User: A lone histidine, on a helix beside several strands, marks this site on a DUF402 domain-containing protein from Clostridium.

The target sequence is: MKRKSTDRTYLKRVIDRDFISICVDDYDFKGYITLFKMNKVTQDCIIKYGEKNICVIDNGYKMMQYVPLNENYTLTAFCDKNNKLVQWYFDITYRNGIGDDGIPFYDDLYLDIVILPPSDIHLLDKDELDEARDTKEINDEQYNLACNVANKLMNDISNDRIPLFKRYETDLNHLLELVKR

The starting nanobody is: DVQLVESGGGLVQAGGSLRVSCAASGRTSILQYMGWFRQAPGKEREFVAAIIPSGGSTYYADSVKGRFTISRDSAKNTVYLQMNSLKPEDTAVYYCAAGYAIRYTNRGITGRAEYWGQGTQVTVSS

Predicted starting complex, target first:
Amino acid sequence: MKRKSTDRTYLKRVIDRDFISICVDDYDFKGYITLFKMNKVTQDCIIKYGEKNICVIDNGYKMMQYVPLNENYTLTAFCDKNNKLVQWYFDITYRNGIGDDGIPFYDDLYLDIVILPPSDIHLLDKDELDEARDTKEINDEQYNLACNVANKLMNDISNDRIPLFKRYETDLNHLLELVKR
Amino acid sequence: DVQLVESGGGLVQAGGSLRVSCAASGRTSILQYMGWFRQAPGKEREFVAAIIPSGGSTYYADSVKGRFTISRDSAKNTVYLQMNSLKPEDTAVYYCAAGYAIRYTNRGITGRAEYWGQGTQVTVSS
């Protein structure tokens, strides 16, 4: 189980960045939304998903991450320099939290779900989850939680029950305005 | 929405101390920071101090470091600014400020104030 910070200071390739966090409590979302804007990078990052090669990091790219406080996942919109959606990325989490400095964090349970627009879904890193249980880095309860949350998310994605997919453009525009100030 | 009400301003002699407070009410659960700005006659409003409710991290302007202390009572949604070793240059209207957004820069953290109080006058006589 790995704790990750939403400000992604561990990404050494990003040398000029903006990071903003907002707290939201409205009818369909309660938690934090962060924007990580990668103004300048030393190298792009291209990920292979099956037969597709997808650039997920380059100059002007953004990661806007939803951190719901009472759920076992986070959801990130990866957007290119023109704010076009590149992918949705679910992290399956044991715990979402807020740091002393106000930066949201999450305890990663290895499983990830990637959706390439419009609907190409990939479940990733099951082998890392299995290994973490086998080496006792996580217990059986944590293992089952990760599997159950992933299965529920896959079902909800397939049945168009992810409301955040419908609001992200509004939220992205809002956060981009806040970062310009 | 969020309302901020300051209290505790007044007249004090140089070298003296004063505490101002700010009570927040309304939709306070979205506040990521609370803090203080001040505006002296004929000058622009300037940052004084801020506190991050989630963990109590504090930030100060260089001009007040070591003299002013910001603190928070989470049960009352109230922040305090203890001002010690006051100078005539500290004379200003002190505004409580709060926001739901924090912008993080290469040099540190800045808060964006969406909510403001009415202000409270602090006057330091020589």
């Amino acid at each position: 189980m790995k704790r990750k910070s939403t400000d992604r200071t561990y990404l050494k390739r990003v040398i000029d960045r903006d990071f903003i966090s907002i707290c939201v409590d409205d009818y369909d979302f309660k938690g934090y939304i962060t924007l990580f804007k990668m103004n300048k990078v030393t190298q792009d990052c291209i990920i292979k998903y099956g037969e597709k090669n997808i650039c997920v990091i380059d100059n002007g790219y953004k990661m806007m991450q939803y951190v719901p406080l009472n759920e076992n996942y986070t959801l990130t919109a990866f957007c290119d320099k023109n704010n076009k959606l590149v992918q949705w990325y679910f992290d399956i989490t044991y715990r979402n939290g807020i740091g002393d400095d106000g930066i949201p964090f999450y305890d990663d349970l290895y499983l990830d779900i990637v959706i390439l627009p419009p609907s190409d879904i990939h479940l990733l890193d099951k082998d890392e989850l299995d290994e973490a249980r086998d080496t006792k880095e996580i217990n059986d309860e944590q293992y089952n939680l990760a599997c159950n949350v992933a299965n529920k998310l896959m079902n909800d994605i397939s049945n168009d029950r992810i409301p955040l997919f419908k609001r992200y453009e509004t939220d992205l525009n809002h956060l981009l305005e806040l970062v310009k100030r | 929405d969020v309302q901020l009400v300051e209290s505790g301003g007044g007249l004090v002699q140089a070298g003296g101390s004063l505490r101002v407070s700010c009570a927040a009410s309304g939709r306070t659960s979205i506040l990521q920071y609370m803090g203080w700005f001040r505006q002296a006659p004929g000058k622009e409003r300037e940052f004084v101090a801020a506190i991050i409710p989630s963990g109590g991290s504090t930030y100060y302007a260089d001009s007040v470091k070591g003299r002013f202390t910001i603190s928070r009572d989470s049960a009352k949604n109230t922040v305090y600014l203890q001002m010690n070793s006051l100078k005539p240059e500290d004379t200003a209207v002190y505004y409580c400020a709060a926001g739901y957004a924090i912008r993080y820069t290469n040099r540190g953290i800045t808060g964006r104030a969406e909510y403001w109080g009415q202000g409270t006058q602090v006057t330091v006589s020589s």

How do they meet?

Expert: The nanobody's CDR3 loop pairs with the target strand spanning Phe19 to Cys23 and reaches that histidine, His174. CDR1 sits near target Cys23, and CDR2 near target Ile98 to Asp101. Numbering is sequential along each chain, not by antibody convention. All structures and binding effects here are computed, not measured.

User: What does Tyr104Ser do? That tyrosine pairs backbones with target Phe19, contacts Phe19 and Ile103, and hydrogen-bonds to the Asp101 and Gly102 backbones.

Expert: The modelled interface holds level, so the working design stays. Serine keeps only the Phe19 contacts, but new ones elsewhere, with target Ile15, Asp101 and Leu178, may compensate.

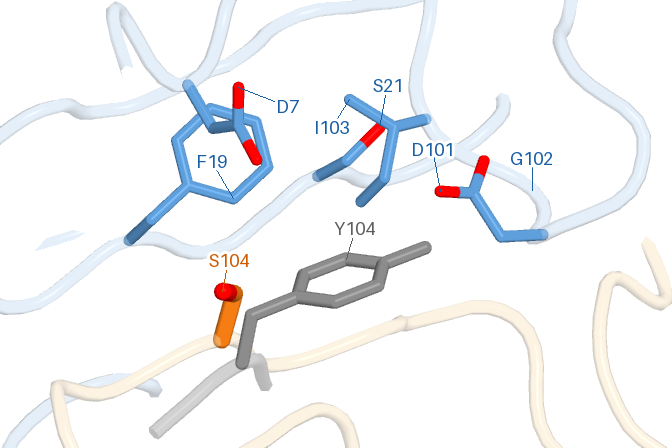
Tyr104Ser near target Phe19 and Ile103, with the old side chain gray, the new orange and target residues blue. Here and below, any dashes link polar atoms that lie close in one sampled model; the text goes by what most predictions agree on, which may be fewer bonds.

User: And Ser54Thr + Gly56Asn + Arg112Thr? Ser54 touches target Ile98 and bonds to Gly99's backbone; Gly56 grazes target Asp100, and Arg112 grazes Leu178 and Arg181.

Expert: Expected affinity is essentially unchanged, and none is kept. Thr54 preserves serine's contacts, probably because it also carries a hydroxyl; the other two positions remain peripheral.

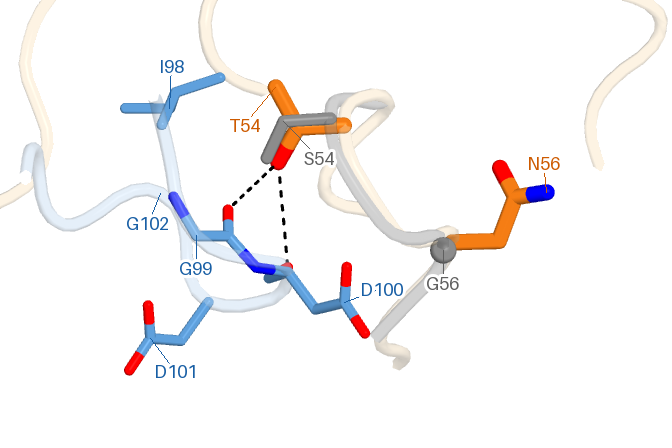
Ser54Thr + Gly56Asn beside target Ile98 to Gly102.

User: What about Ala101Lys, where alanine lightly touches target Ile20, Ser21, Ile22 and Leu178?

Expert: It is predicted to destabilize the complex severely, leaving no reliable placement. A long, charged side chain probably cannot fit this largely hydrophobic spot.

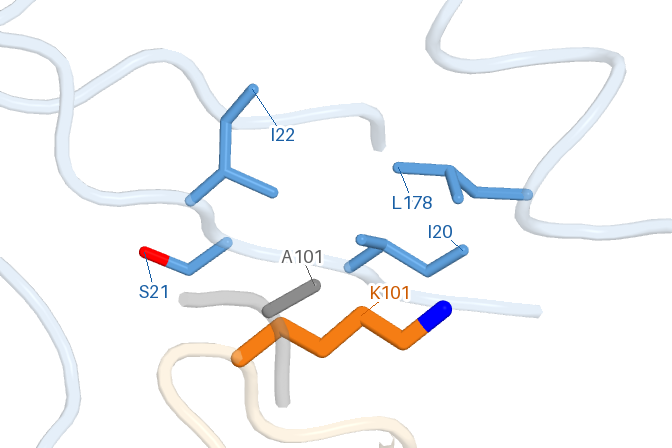
Ala101Lys near target Ile20, Ile22 and Leu178.

User: Next is Arg27Phe + Tyr100Asp. Arg27 bonds to target Asp25's backbone. Tyr100 lies against target Ile22 and His174, hydrogen-bonds to that histidine and pairs backbones with Cys23.

Expert: The modelled interface deteriorates sharply, and the binding mode becomes uncertain. Trading a ring for a short acid beside Ile22 is plausibly costly, though either substitution could be responsible.

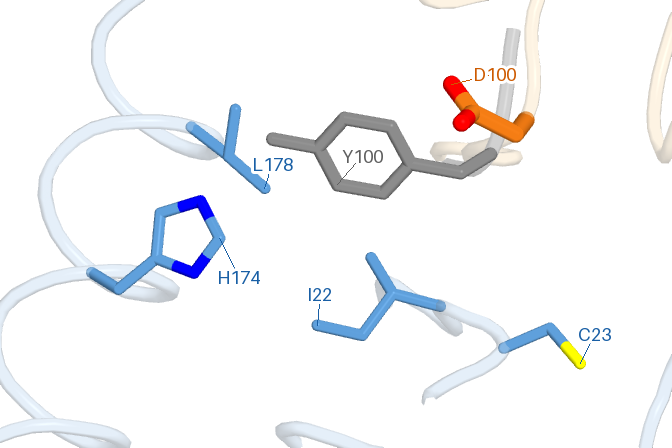
Tyr100Asp near target Ile22 and His174.

User: How does Ile102Phe + Arg103Tyr + Tyr104Ile fare? Ile102 and Tyr104 pair with target Ser21 and Phe19. Arg103 forms a salt bridge with target Asp18, contacts Ile20 and Val179, and bonds to Val179's backbone.

Expert: This is expected to reduce affinity greatly, with no dependable docking. Reshaping three consecutive side chains may disrupt the strand pairing.

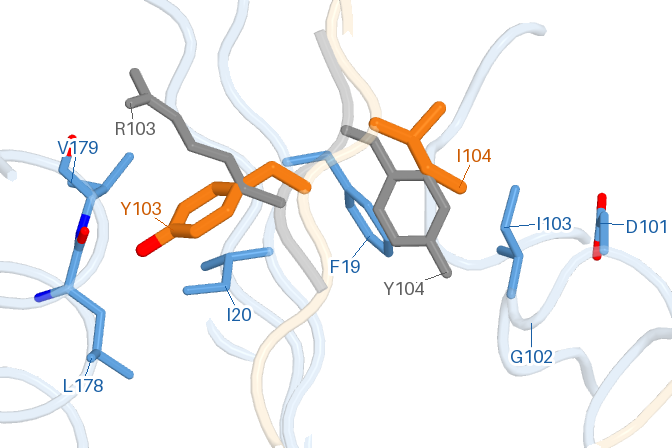
Arg103Tyr + Tyr104Ile near target Phe19, Ile20 and Val179.

User: Consider Ile52Ser + Tyr100Thr + Ala101Gln. Ile52 rests against target Asp101, while Tyr100 and Ala101 sit by target Ile22.

Expert: Again the modelled interface deteriorates badly, and the nanobody's position is unresolved. Ring loss at 100 and crowding at 101 are both plausible causes.

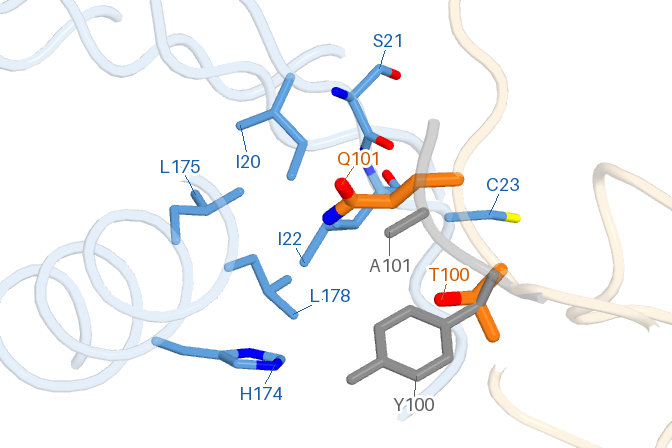
Tyr100Thr + Ala101Gln, overlaid on the earlier design's pose, near target Ile22, His174 and Leu178.

User: What about Arg103Gln alone, replacing the arginine that spans target Asp18, Ile20 and Val179?

Expert: That is predicted to stabilize the complex, and it enters the working design. Glutamine hydrogen-bonds to Asp18 and still touches Ile20, but leaves Val179. The salt bridge appears dispensable; perhaps a shorter, neutral side chain settles more easily here.

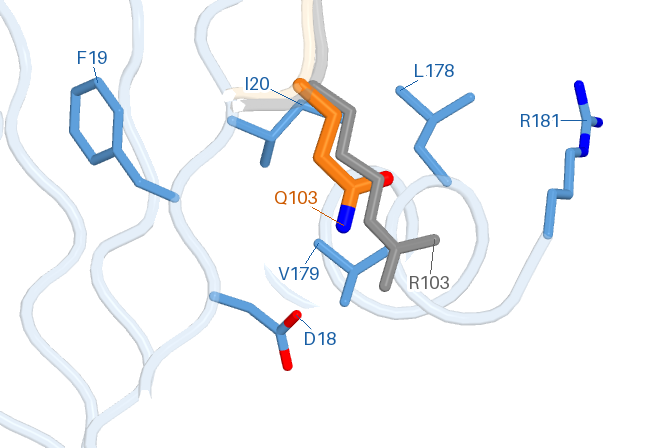
Arg103Gln near target Asp18, Ile20 and Val179.

User: Then Ser57Thr + Gly99Ala? Ser57 bonds to target Asp100's backbone; the nanobody's Gly99 has no lasting contact.

Expert: The modelled interface improves, and both carry forward. Thr57 keeps the bond and adds contact with target Asp101, although Gln103 loses its bond to target Asp18. Ala99 makes no steady contact but might stiffen CDR3, so neither earns sole credit.

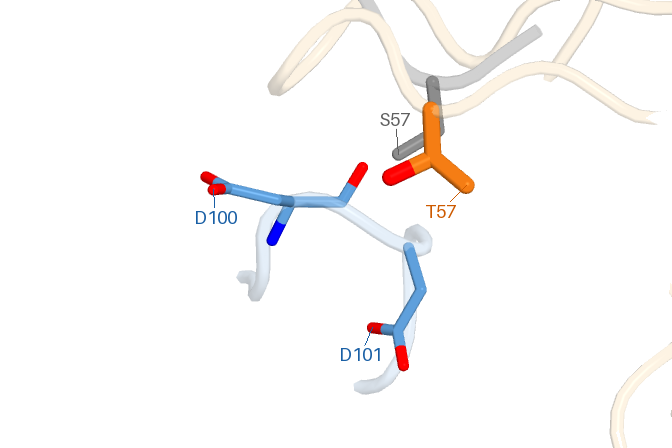
Ser57Thr beside target Asp100 and Asp101.

User: How about Ser29Phe + Ile102Leu? Ser29 brushes target Cys23 and Asp25, and Ile102 pairs with target Ser21.

Expert: The pair is expected to reduce affinity substantially. Phe29 contacts target Cys23, Asp25, Lys30 and Leu69, and Leu102 keeps the pairing. Arg112 exchanges a backbone bond to target Leu178 for contact with Arg181. These contacts don't explain so large a drop.

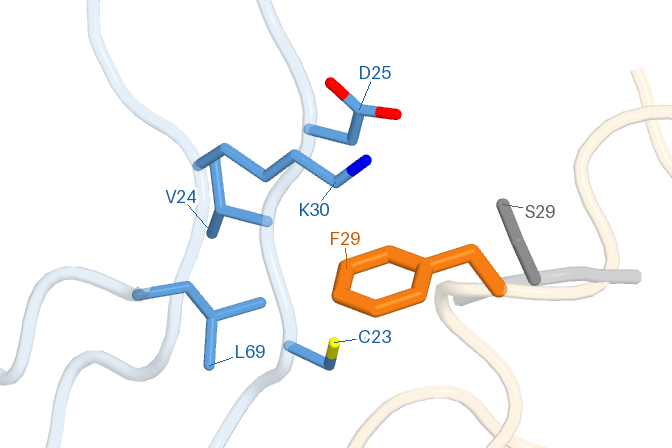
Ser29Phe near target Cys23, Asp25, Lys30 and Leu69.

User: And Ser29Phe + Ile102Leu + Glu114Asp, where Glu114 only skims target Leu178?

Expert: The modelled interface deteriorates relative to the working design, though less steeply. Asp114 forms a salt bridge with target Arg181, and Leu102 reaches target Gly102. Phe29 now makes little contact, while Arg27 and Gln32 lose their bonds to target Asp25 and Ser21, so the ring may unsettle CDR1.

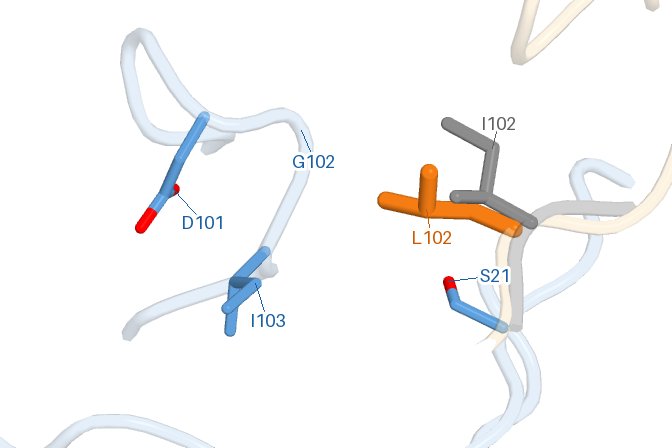
Ile102Leu near target Ser21 and Gly102.

User: What happens with Arg27Asp + Tyr59Phe + Tyr100Gln? Arg27 bonds to target Asp25, Tyr59 grazes target Asp101, and Tyr100 now touches target Leu178 besides Ile22 and His174.

Expert: A large destabilization of the complex is predicted. Asp27 and Phe59 make no steady contacts. Gln100 holds Ile22 and Cys23 but loses His174 and Leu178, suggesting that the ring bridges strand and helix.

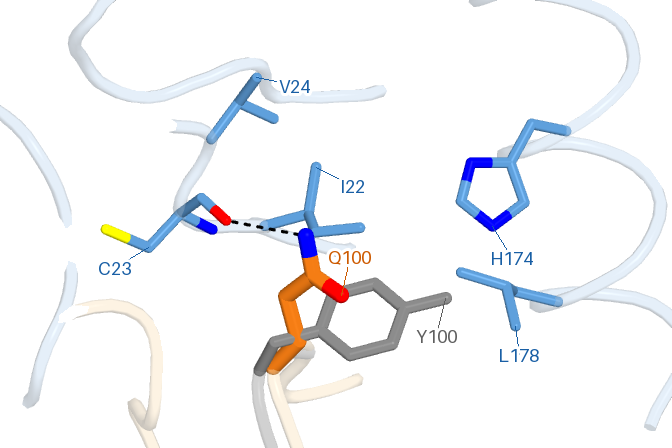
Tyr100Gln near target Ile22, Cys23, His174 and Leu178.

User: Next comes Gln32His + Ile52Asn + Tyr100Leu. Gln32 bonds to target Ser21 and touches Cys23 and Tyr32; Ile52 meets target Asp101, and Tyr100 target His174.

Expert: The modelled interface deteriorates drastically, with no trustworthy arrangement. Leucine cannot supply tyrosine's hydrogen bond, but the other substitutions may also contribute.

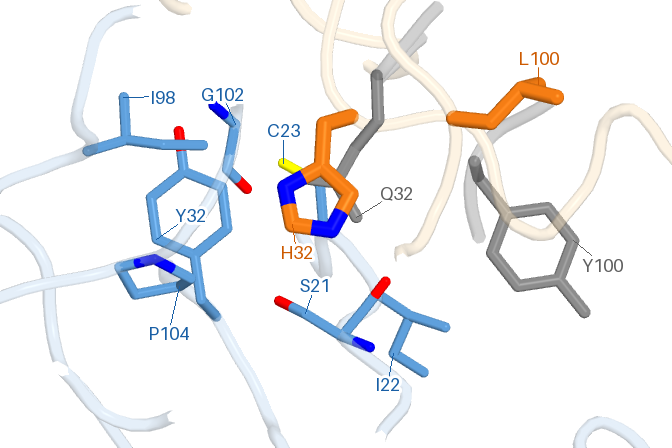
Gln32His + Tyr100Leu near target Ser21, Ile22 and Tyr32.

User: And Gln32Tyr + Thr57Glu + Gln103Val? The old residues contact target Ser21 and Tyr32, Asp100 and Asp101, and Ile20, respectively.

Expert: Expected affinity falls steeply, and no convincing complex emerges. Glu57 would bring negative charge beside two target aspartates, and Tyr32 might crowd the strand; neither is tested alone.

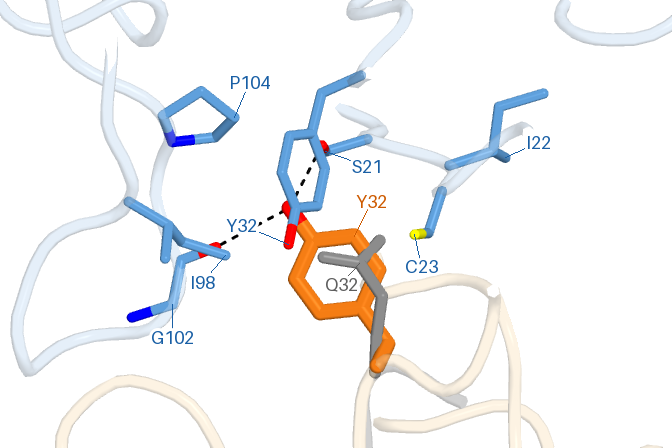
Gln32Tyr near target Ser21, Cys23 and Tyr32.

User: What of Ile102Leu + Gln103His + Gly111Pro? Ile102 pairs with target Ser21, Gln103 touches target Ile20, and Gly111 has no stable contact.

Expert: Together they are expected to enhance affinity, and all join the working design. Leu102 adds contact with target Gly102, and His103 bonds to target Asp18 while retaining Ile20. Pro111 stays clear but may rigidify the loop. Asn106 gains bonds to the target's Ile15 and Arg17 backbones, and Ala101 meets target Leu178, although CDR1 loses contacts. Leucine's presence here points suspicion toward Phe29 in the earlier rounds.

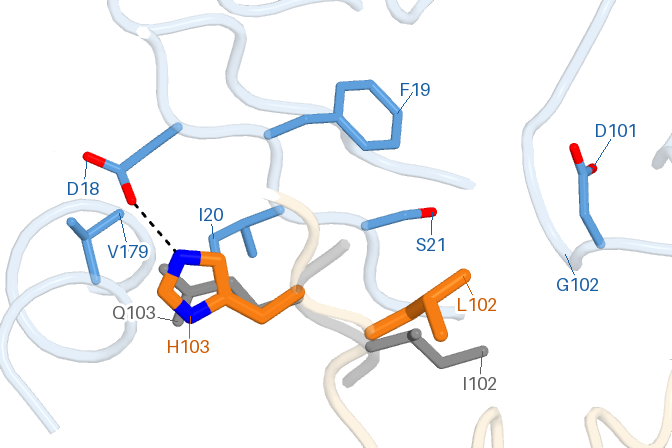
Gln103His + Ile102Leu near target Asp18, Ile20, Ser21 and Gly102.

User: What does Ser54Phe do, given serine's contact with target Ile98 and bond to Gly99?

Expert: It is predicted to destabilize the complex. Phenylalanine retains Ile98 but loses the hydrogen bond. Since threonine kept both in a neutral round, a small hydroxyl-bearing residue seems to suit this position.

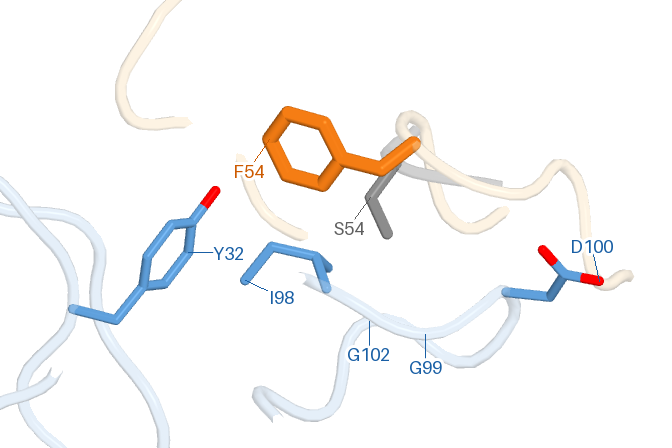
Ser54Phe near target Ile98 and Gly99.

User: And Ile52Thr + Tyr100Val + Leu102Ile? Ile52 touches target Asp101; Tyr100 contacts target Ile22, His174 and Leu178; Leu102 meets target Ser21 and Gly102.

Expert: The modelled interface deteriorates. Thr52 adds a bond to target Asp100's backbone and Ile102 matches leucine's contacts, but Val100 only skims the strand, and Ser54 loses its contacts. Lost reach to the helix is a likely contributor.

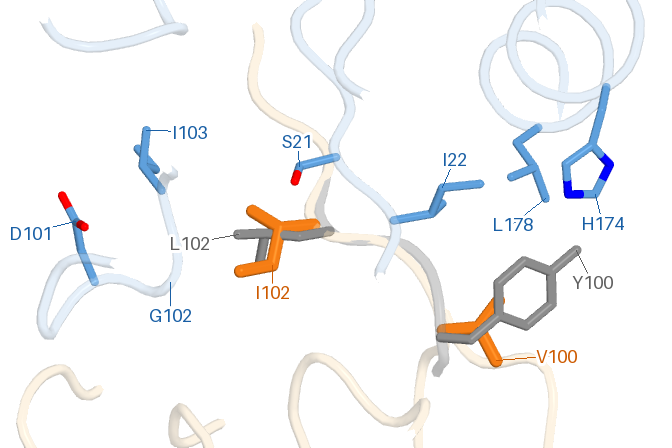
Leu102Ile + Tyr100Val near target Ser21, Ile22, His174 and Leu178.

User: Which design comes out best overall?

Expert: The one carrying Ser57Thr + Gly99Ala + Ile102Leu + Arg103His + Gly111Pro, whose modelled interface is confidently placed and greatly improved over the start.

Its sequence is: DVQLVESGGGLVQAGGSLRVSCAASGRTSILQYMGWFRQAPGKEREFVAAIIPSGGTTYYADSVKGRFTISRDSAKNTVYLQMNSLKPEDTAVYYCAAAYALHYTNRGITPRAEYWGQGTQVTVSS

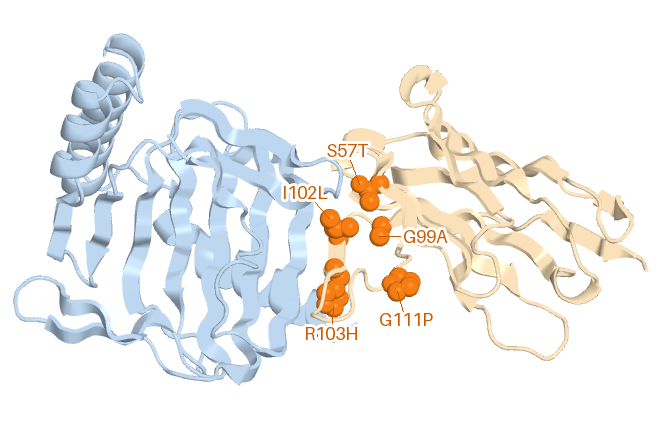
The whole final complex, with the target pale blue, the nanobody pale orange and changed side chains as orange spheres.

User: So what does this target want from a binder?

Expert: The predictions favor a CDR3 that pairs backbones with target Phe19 and Ser21 through nanobody positions 104 and 102, the latter holding leucine or isoleucine. They favor tyrosine at 100, linking target Ile22 to His174 and Leu178; every replacement fares worse, though always alongside other substitutions. Position 101 suits small alanine, and 103 suits glutamine or histidine, able to reach target Asp18 and Ile20. The ring at 104 appears optional.

In CDR2, they favor small hydroxyl-bearing residues at 54 and 57, bonding to the target's loop backbone. They disfavor lysine at 101, phenylalanine at 54 and, less certainly, aromatic rings at 29 or 32 and an acid at 57.